Substitutions in a minibinder against an Acidobacteriota DUF1569 protein

The target is a DUF1569 domain-containing protein from Acidobacteriota: MRTLLEAADRESIMRRLAALTPNSPRKWGRLSMGEMLSHLHESTRMALGELPVKPKGKRVFQVFPLKHLLLYVVPFPKGAPTAPELLQGVPSDDFEIDKTRLRDLLTRLGLGPCEGLGPAHPLFGPLSRQEWGAATYKHTDHHLRQFGV

The starting binder is: DEEEIEEYIEAFALIISGLSEYVKNKELIRELQRKLRRASSGDPGKFLEVFKEFLREVAEDNGLDRETYRLLEAVYEQFARFVREYEIREKLR

Predicted starting complex, target first:
Amino acid sequence: MRTLLEAADRESIMRRLAALTPNSPRKWGRLSMGEMLSHLHESTRMALGELPVKPKGKRVFQVFPLKHLLLYVVPFPKGAPTAPELLQGVPSDDFEIDKTRLRDLLTRLGLGPCEGLGPAHPLFGPLSRQEWGAATYKHTDHHLRQFGV
Amino acid sequence: DEEEIEEYIEAFALIISGLSEYVKNKELIRELQRKLRRASSGDPGKFLEVFKEFLREVAEDNGLDRETYRLLEAVYEQFARFVREYEIREKLR
Repeated sequence: MRTLLEAADRESIMRRLAALTPNSPRKWGRLSMGEMLSHLHESTRMALGELPVKPKGKRVFQVFPLKHLLLYVVPFPKGAPTAPELLQGVPSDDFEIDKTRLRDLLTRLGLGPCEGLGPAHPLFGPLSRQEWGAATYKHTDHHLRQFGV
Repeated sequence: DEEEIEEYIEAFALIISGLSEYVKNKELIRELQRKLRRASSGDPGKFLEVFKEFLREVAEDNGLDRETYRLLEAVYEQFARFVREYEIREKLR
């Protein structure tokens, strides 16, 4: 199980992010490179509690076994719809600044304290730090693959 | 309740879509997805049949690890329980 809480998994993500260029080809979907980086930035802010969301999923998504299956096991479907709150970020004019901002947030998430229940996820409700580390890894991995890295 | 049943149907669609790249028999997956779309409007028994068919395929075709298969079975069992309870309540009003 991959997670941003593990140093090796975080290093893998950072190497892939560093390999991303403005010309990396998009494999699916309609997000521009800047929109994708902004989307990951906003979703990582959500994981850090800096972007509150209201959960809209029902209790069945918030408890075992469905939560565990969707959170840890099932890959993100290509082209899955995105919560509107996560599309409100604005890309900067500078690709390297956008990558640096995202790297810094991912580092904060991976190195932060692990105590207690964390902020709410739109589908799953409040998640622990361990759960957020895994969810954010999977989400970041999905969009890096979307751009060939 | 009826809203929870619909949420499970949505979850099942996500499960099939997310796992479809691991299943060798792509034509069968497309057929299951078509059946799921037709059944989404109000026959939860048909969703149980589609989900059960999917479980058979991933056990036979793809060799998913044992933990993943047990999780899928647990989701099926919980969904089947909700459907049975829903059908009982509809009989009683």

All structures here are predicted, and every effect on binding is a computational judgement of the modelled interface, not a measurement.

The first variant puts G18D and E21F into the binder's first helix, where G18 grazes target V74, P75 and P77, and E21 forms a salt bridge with target K78. Predicted affinity is far lower, and no reliable pose emerges. A carboxylate may fit poorly against that nonpolar stretch, though losing the salt bridge could also matter.

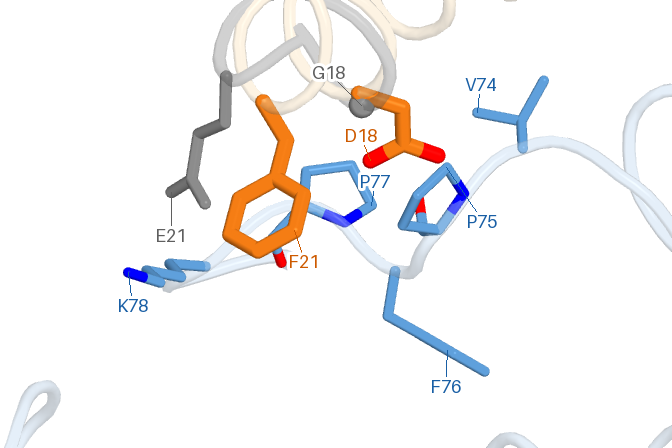
G18D and E21F are overlaid on the earlier pose near target V74, P75, P77 and K78, with old side chains gray, new ones orange and target residues blue. Each close-up shows one of several predicted models, with close polar atoms joined by dashes; the text counts only contacts that most of the models share.

Next come E7A, where the first-helix glutamate rests against target K58, V60 and F61, and T68H, where the fourth-helix threonine meets target V73. The pair is predicted to improve binding and enters the parent sequence. A7 keeps K58 and F61, and binder H68 keeps V73. Binder Y8 and Q78 gain target L66 and P65, respectively, while binder Y22 loses target P75. The helices may settle more favorably, but neither substitution can be credited alone.

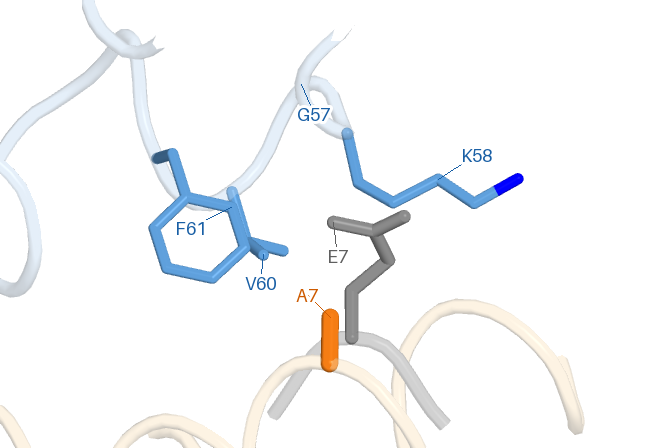
E7A is shown with target K58, V60 and F61.

L71Y and A74V alter the fourth helix, where L71 lies against target F64, P65, H68 and L69, and A74 touches P65. This variant is expected to be a much weaker binder and cannot be placed with confidence. Two larger side chains may crowd the target helix.

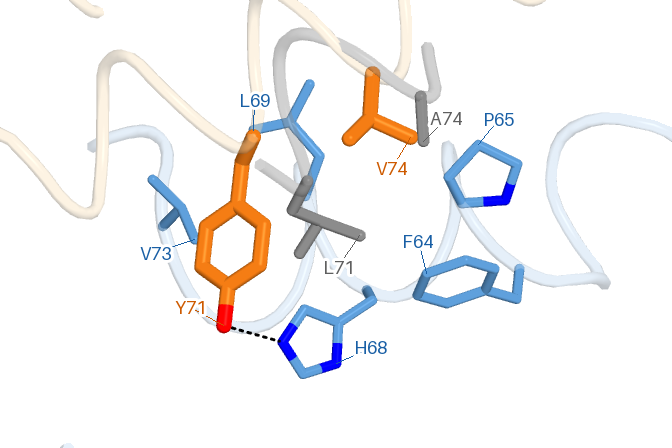
L71Y and A74V appear beside target F64, P65, H68 and L69.

L19Y and H68K replace binder residues that touch target V74 and V73, respectively. Predicted binding is essentially unchanged, so neither is kept. Y19 adds target P75 to its V74 contact, and K68 still meets V73. Gains elsewhere, including a salt bridge from binder E21 to target K78, may be offset by packing lost at binder E4 and Y8.

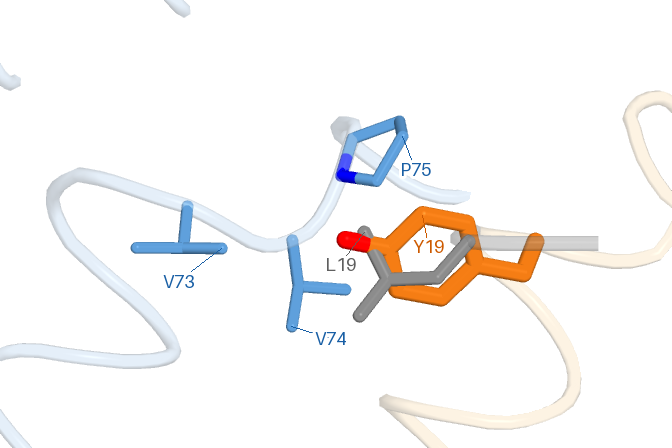
L19Y is drawn with target V73, V74 and P75.

K35Y changes a second-helix residue with no steady target contact, and F82A trims a fourth-helix ring that leans on target V60. Predicted affinity is higher, and both are carried forward. Neither new residue holds a steady contact, but binder L14 gains target L70 and Y22 regains target P75, while binder Y8 and L19 lose packing. Removing the ring may let the binder reseat, although the contacts offer no direct explanation.

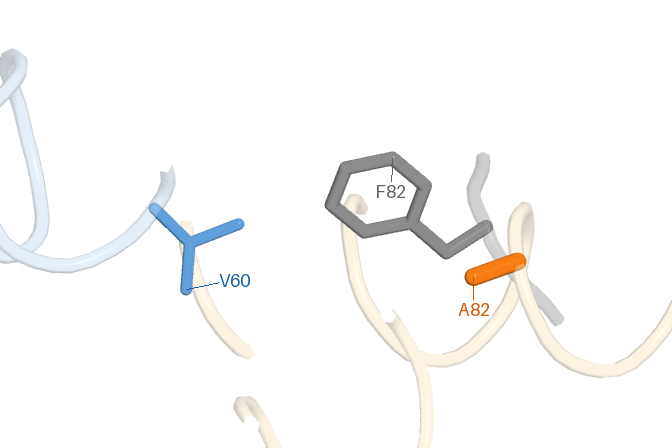
F82A is shown next to target V60.

L14Q and L72P replace binder leucines that rest on target L70 and L69, respectively. Together they are predicted to impair binding severely, leaving no trustworthy pose. Glutamine brings a polar group to a greasy patch, and proline probably disrupts the fourth helix. Either could suffice.

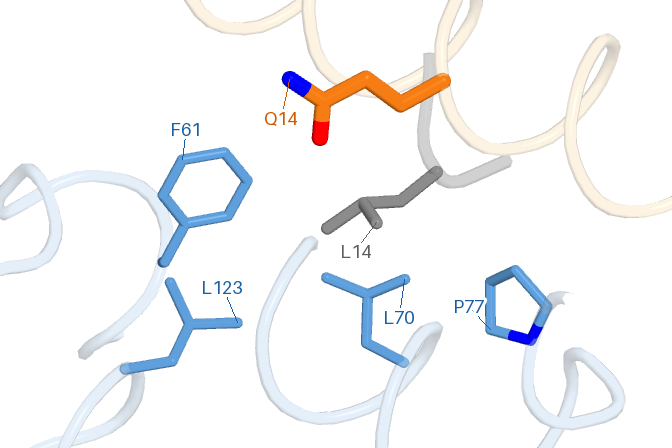
L14Q appears among target F61, L70, P77 and L123.

L64F changes a binder loop residue touching target V73, and A74K lengthens one that just reaches target P65. Predicted affinity stays about level, and the parent sequence stands. The phenylalanine keeps V73, and the lysine lies along target F64 and P65. Position 74 seems to have room for a long, flexible side chain.

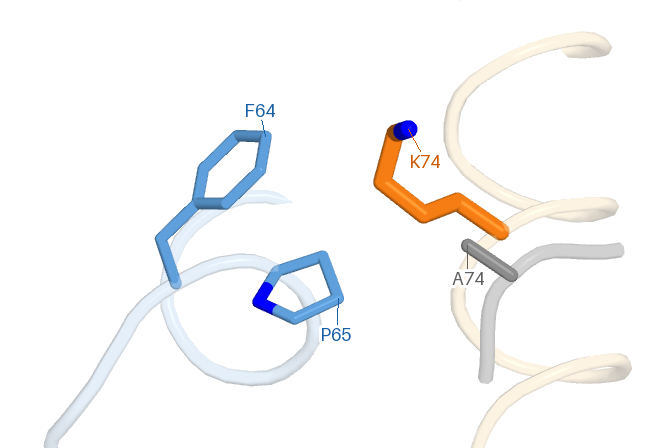
A74K is drawn beside target F64 and P65.

In the first helix, E4D shortens a residue that skims target V60, and I15A shortens one packed against target V74. A much weaker binder is expected. D4 still skims V60, but A15 hardly reaches V74, and binder A11 and Y22 lose target F61 and P75 as other contacts shift. Lost hydrophobic bulk at position 15 is the likelier cause, though it is not isolated.

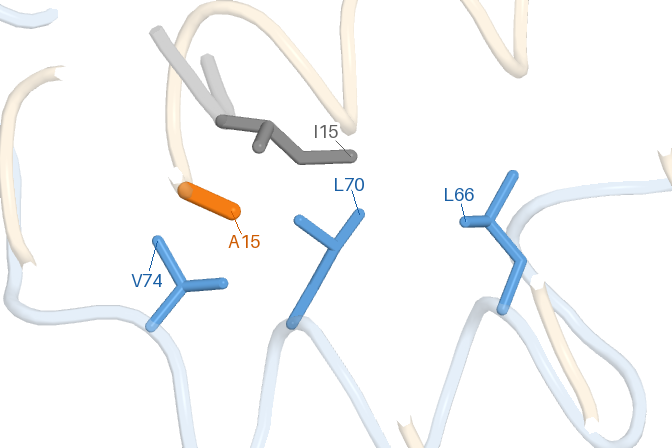
I15A is shown with target L66, L70 and V74.

L64Y and Q78V replace binder residues in contact with target V73 and P65, respectively. Predicted affinity falls sharply. Both contacts persist, and Y64 even adds a hydrogen bond to the V73 backbone, so the contacts do not explain the result. Valine's low helix propensity is one possibility.

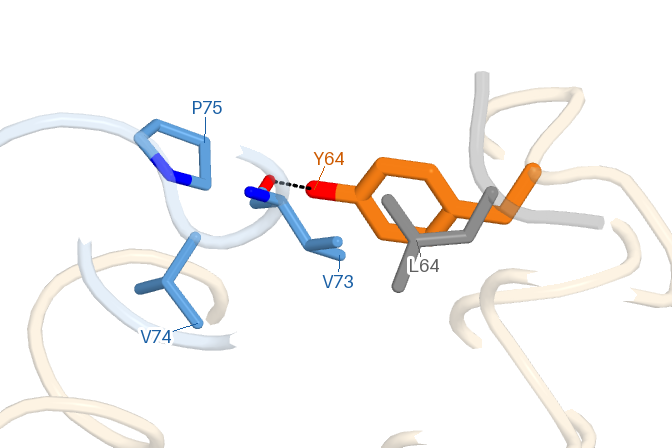
L64Y appears near target V73, V74 and P75.

A7Q and A74Q replace two binder alanines, the first touching target K58 and the second brushing target P65. The variant is expected to be a stronger binder and becomes the parent sequence. Q7 packs against target K58 and V60 and hydrogen-bonds to the backbone of R59 and V60, while Q74 settles on P65. Binder E10 gains a salt bridge to K58, L14 reaches target F61, and L71 picks up P65 as Q78 loses it. The backbone bonds plausibly anchor the first helix, but either glutamine may contribute.

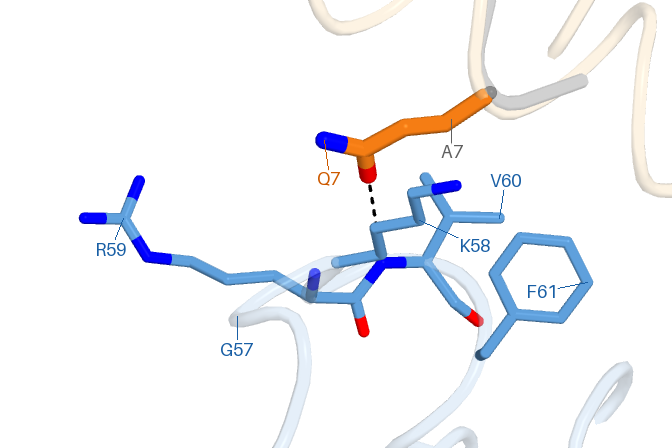
A7Q is drawn with target K58, R59, V60 and F61.

L14M and L71M exchange binder leucines, the first against target F61 and L70, the second against target F64, P65 and L69. Little change in binding is predicted, and neither is adopted. The methionines keep those partners and add target L123 and H68, respectively. Both sites appear to accept a flexible hydrophobic residue of similar size.

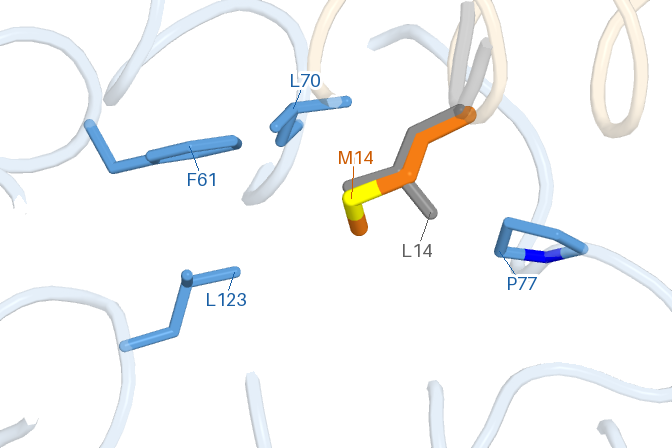
L14M is shown among target F61, L70 and L123.

L71M returns alongside E21Q, which neutralizes a binder glutamate that touches target P75 and pairs with target R145. Predicted affinity is again about the same, leaving the parent sequence in place. M71 packs as in the previous variant, and Q21 hydrogen-bonds to the backbone of target F76. The salt bridge therefore looks replaceable.

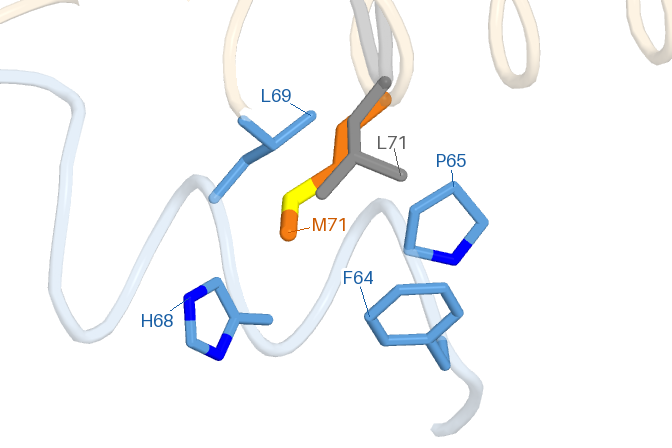
L71M appears with target F64, P65, H68 and L69.

E10K reverses the charge of a binder residue that pairs with target K58 and touches F61, while L72M replaces the leucine on target L69. The combination is predicted to impair binding greatly. Both new residues keep the packing, but the K58 salt bridge disappears, as do the backbone hydrogen bonds made by binder Q7. Repulsion between the lysines may displace the helix, though M72 could share responsibility.

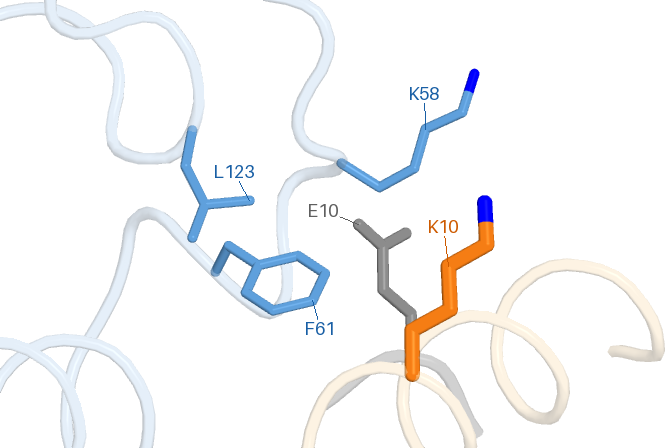
E10K is drawn near target K58, F61 and L123.

Q7N shortens the binder side chain bonded to the backbone of target R59 and V60, and L14E puts a charge where leucine meets target F61 and L70. Computed affinity is far lower, with no dependable pose. Burying a carboxylate is probably costly, and asparagine may be too short to reach the backbone.

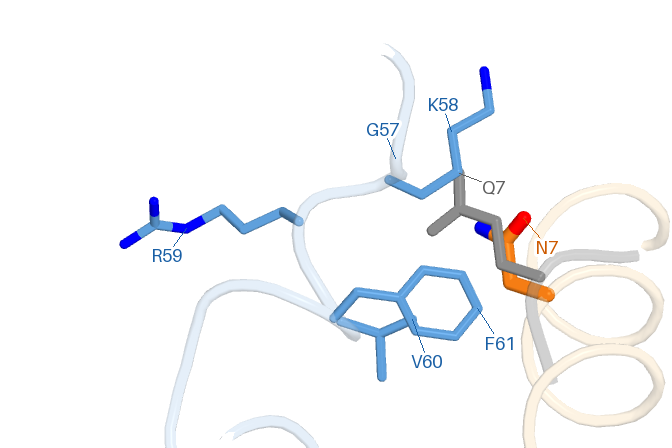
Q7N is shown beside target K58, R59, V60 and F61.

L19V, at a binder leucine lightly touching target V74 and P75, is paired with L72M, at the leucine on target L69. This is expected to be a far weaker binder. V19 only grazes P75, and M72 keeps L69. Despite new salt bridges elsewhere, binder Q7 loses its bond to target R59, E10 loses K58, and L14 loses F61. Both variants containing L72M fare badly, which casts suspicion on it without isolating it.

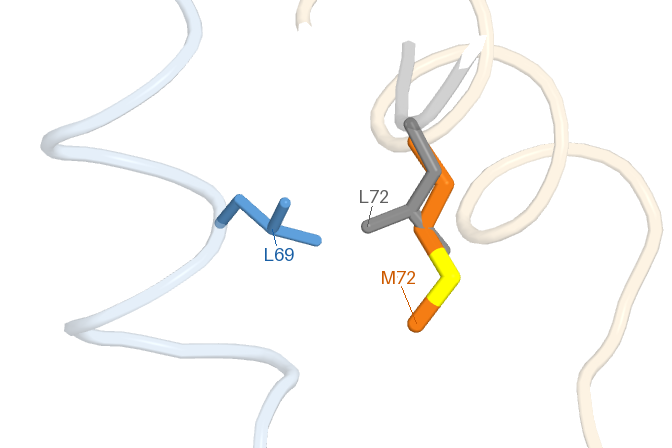
L72M appears next to target L69.

The best design carries E7Q, K35Y, T68H, A74Q and F82A relative to the start, and is predicted to bind far better, with a confidently modelled interface: DEEEIEQYIEAFALIISGLSEYVKNKELIRELQRYLRRASSGDPGKFLEVFKEFLREVAEDNGLDREHYRLLEQVYEQFARAVREYEIREKLR

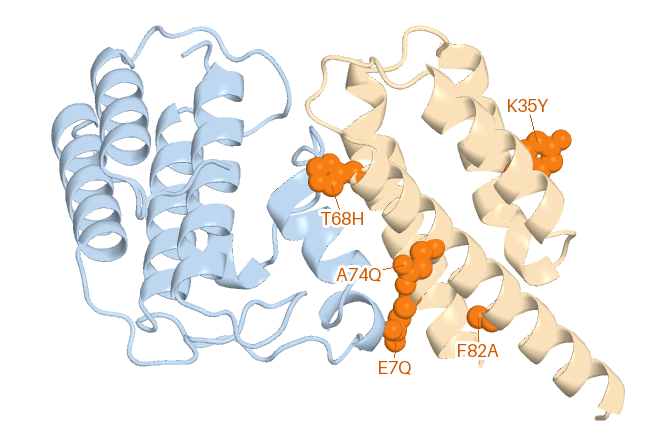
The final complex has the target in pale blue, the binder in pale orange and side chains that differ from the start as orange spheres.

The predictions favor a binder whose first and fourth helices cover the target's hydrophobic stretch from V60 to P77. At the center, they favor nonpolar side chains: binder A11 and L14 against target F61, L66 and L70, a bulky I15 against V74, and binder L71, L72 and V75 against target F64, P65 and L69. Methionine is tolerated at 14 and 71, while leucine is the safer choice at 72. Around this center, the preferred set is glutamine at 7 to reach the target backbone, glutamate at 10 facing target K58, and a flexible residue such as glutamine at 74. Binder positions 21 and 68 allow some polar variation, and 82 needs no aromatic ring.

With the caution that the substitutions come in pairs, the predictions argue against polar or charged residues at binder position 14, a positive charge at 10, a small residue at 15, aspartate at 18 combined with phenylalanine at 21, proline at 72, and added rigid bulk at 71 and 74 together. They also disfavor L64Y with Q78V, where extra contacts accompany much lower predicted affinity.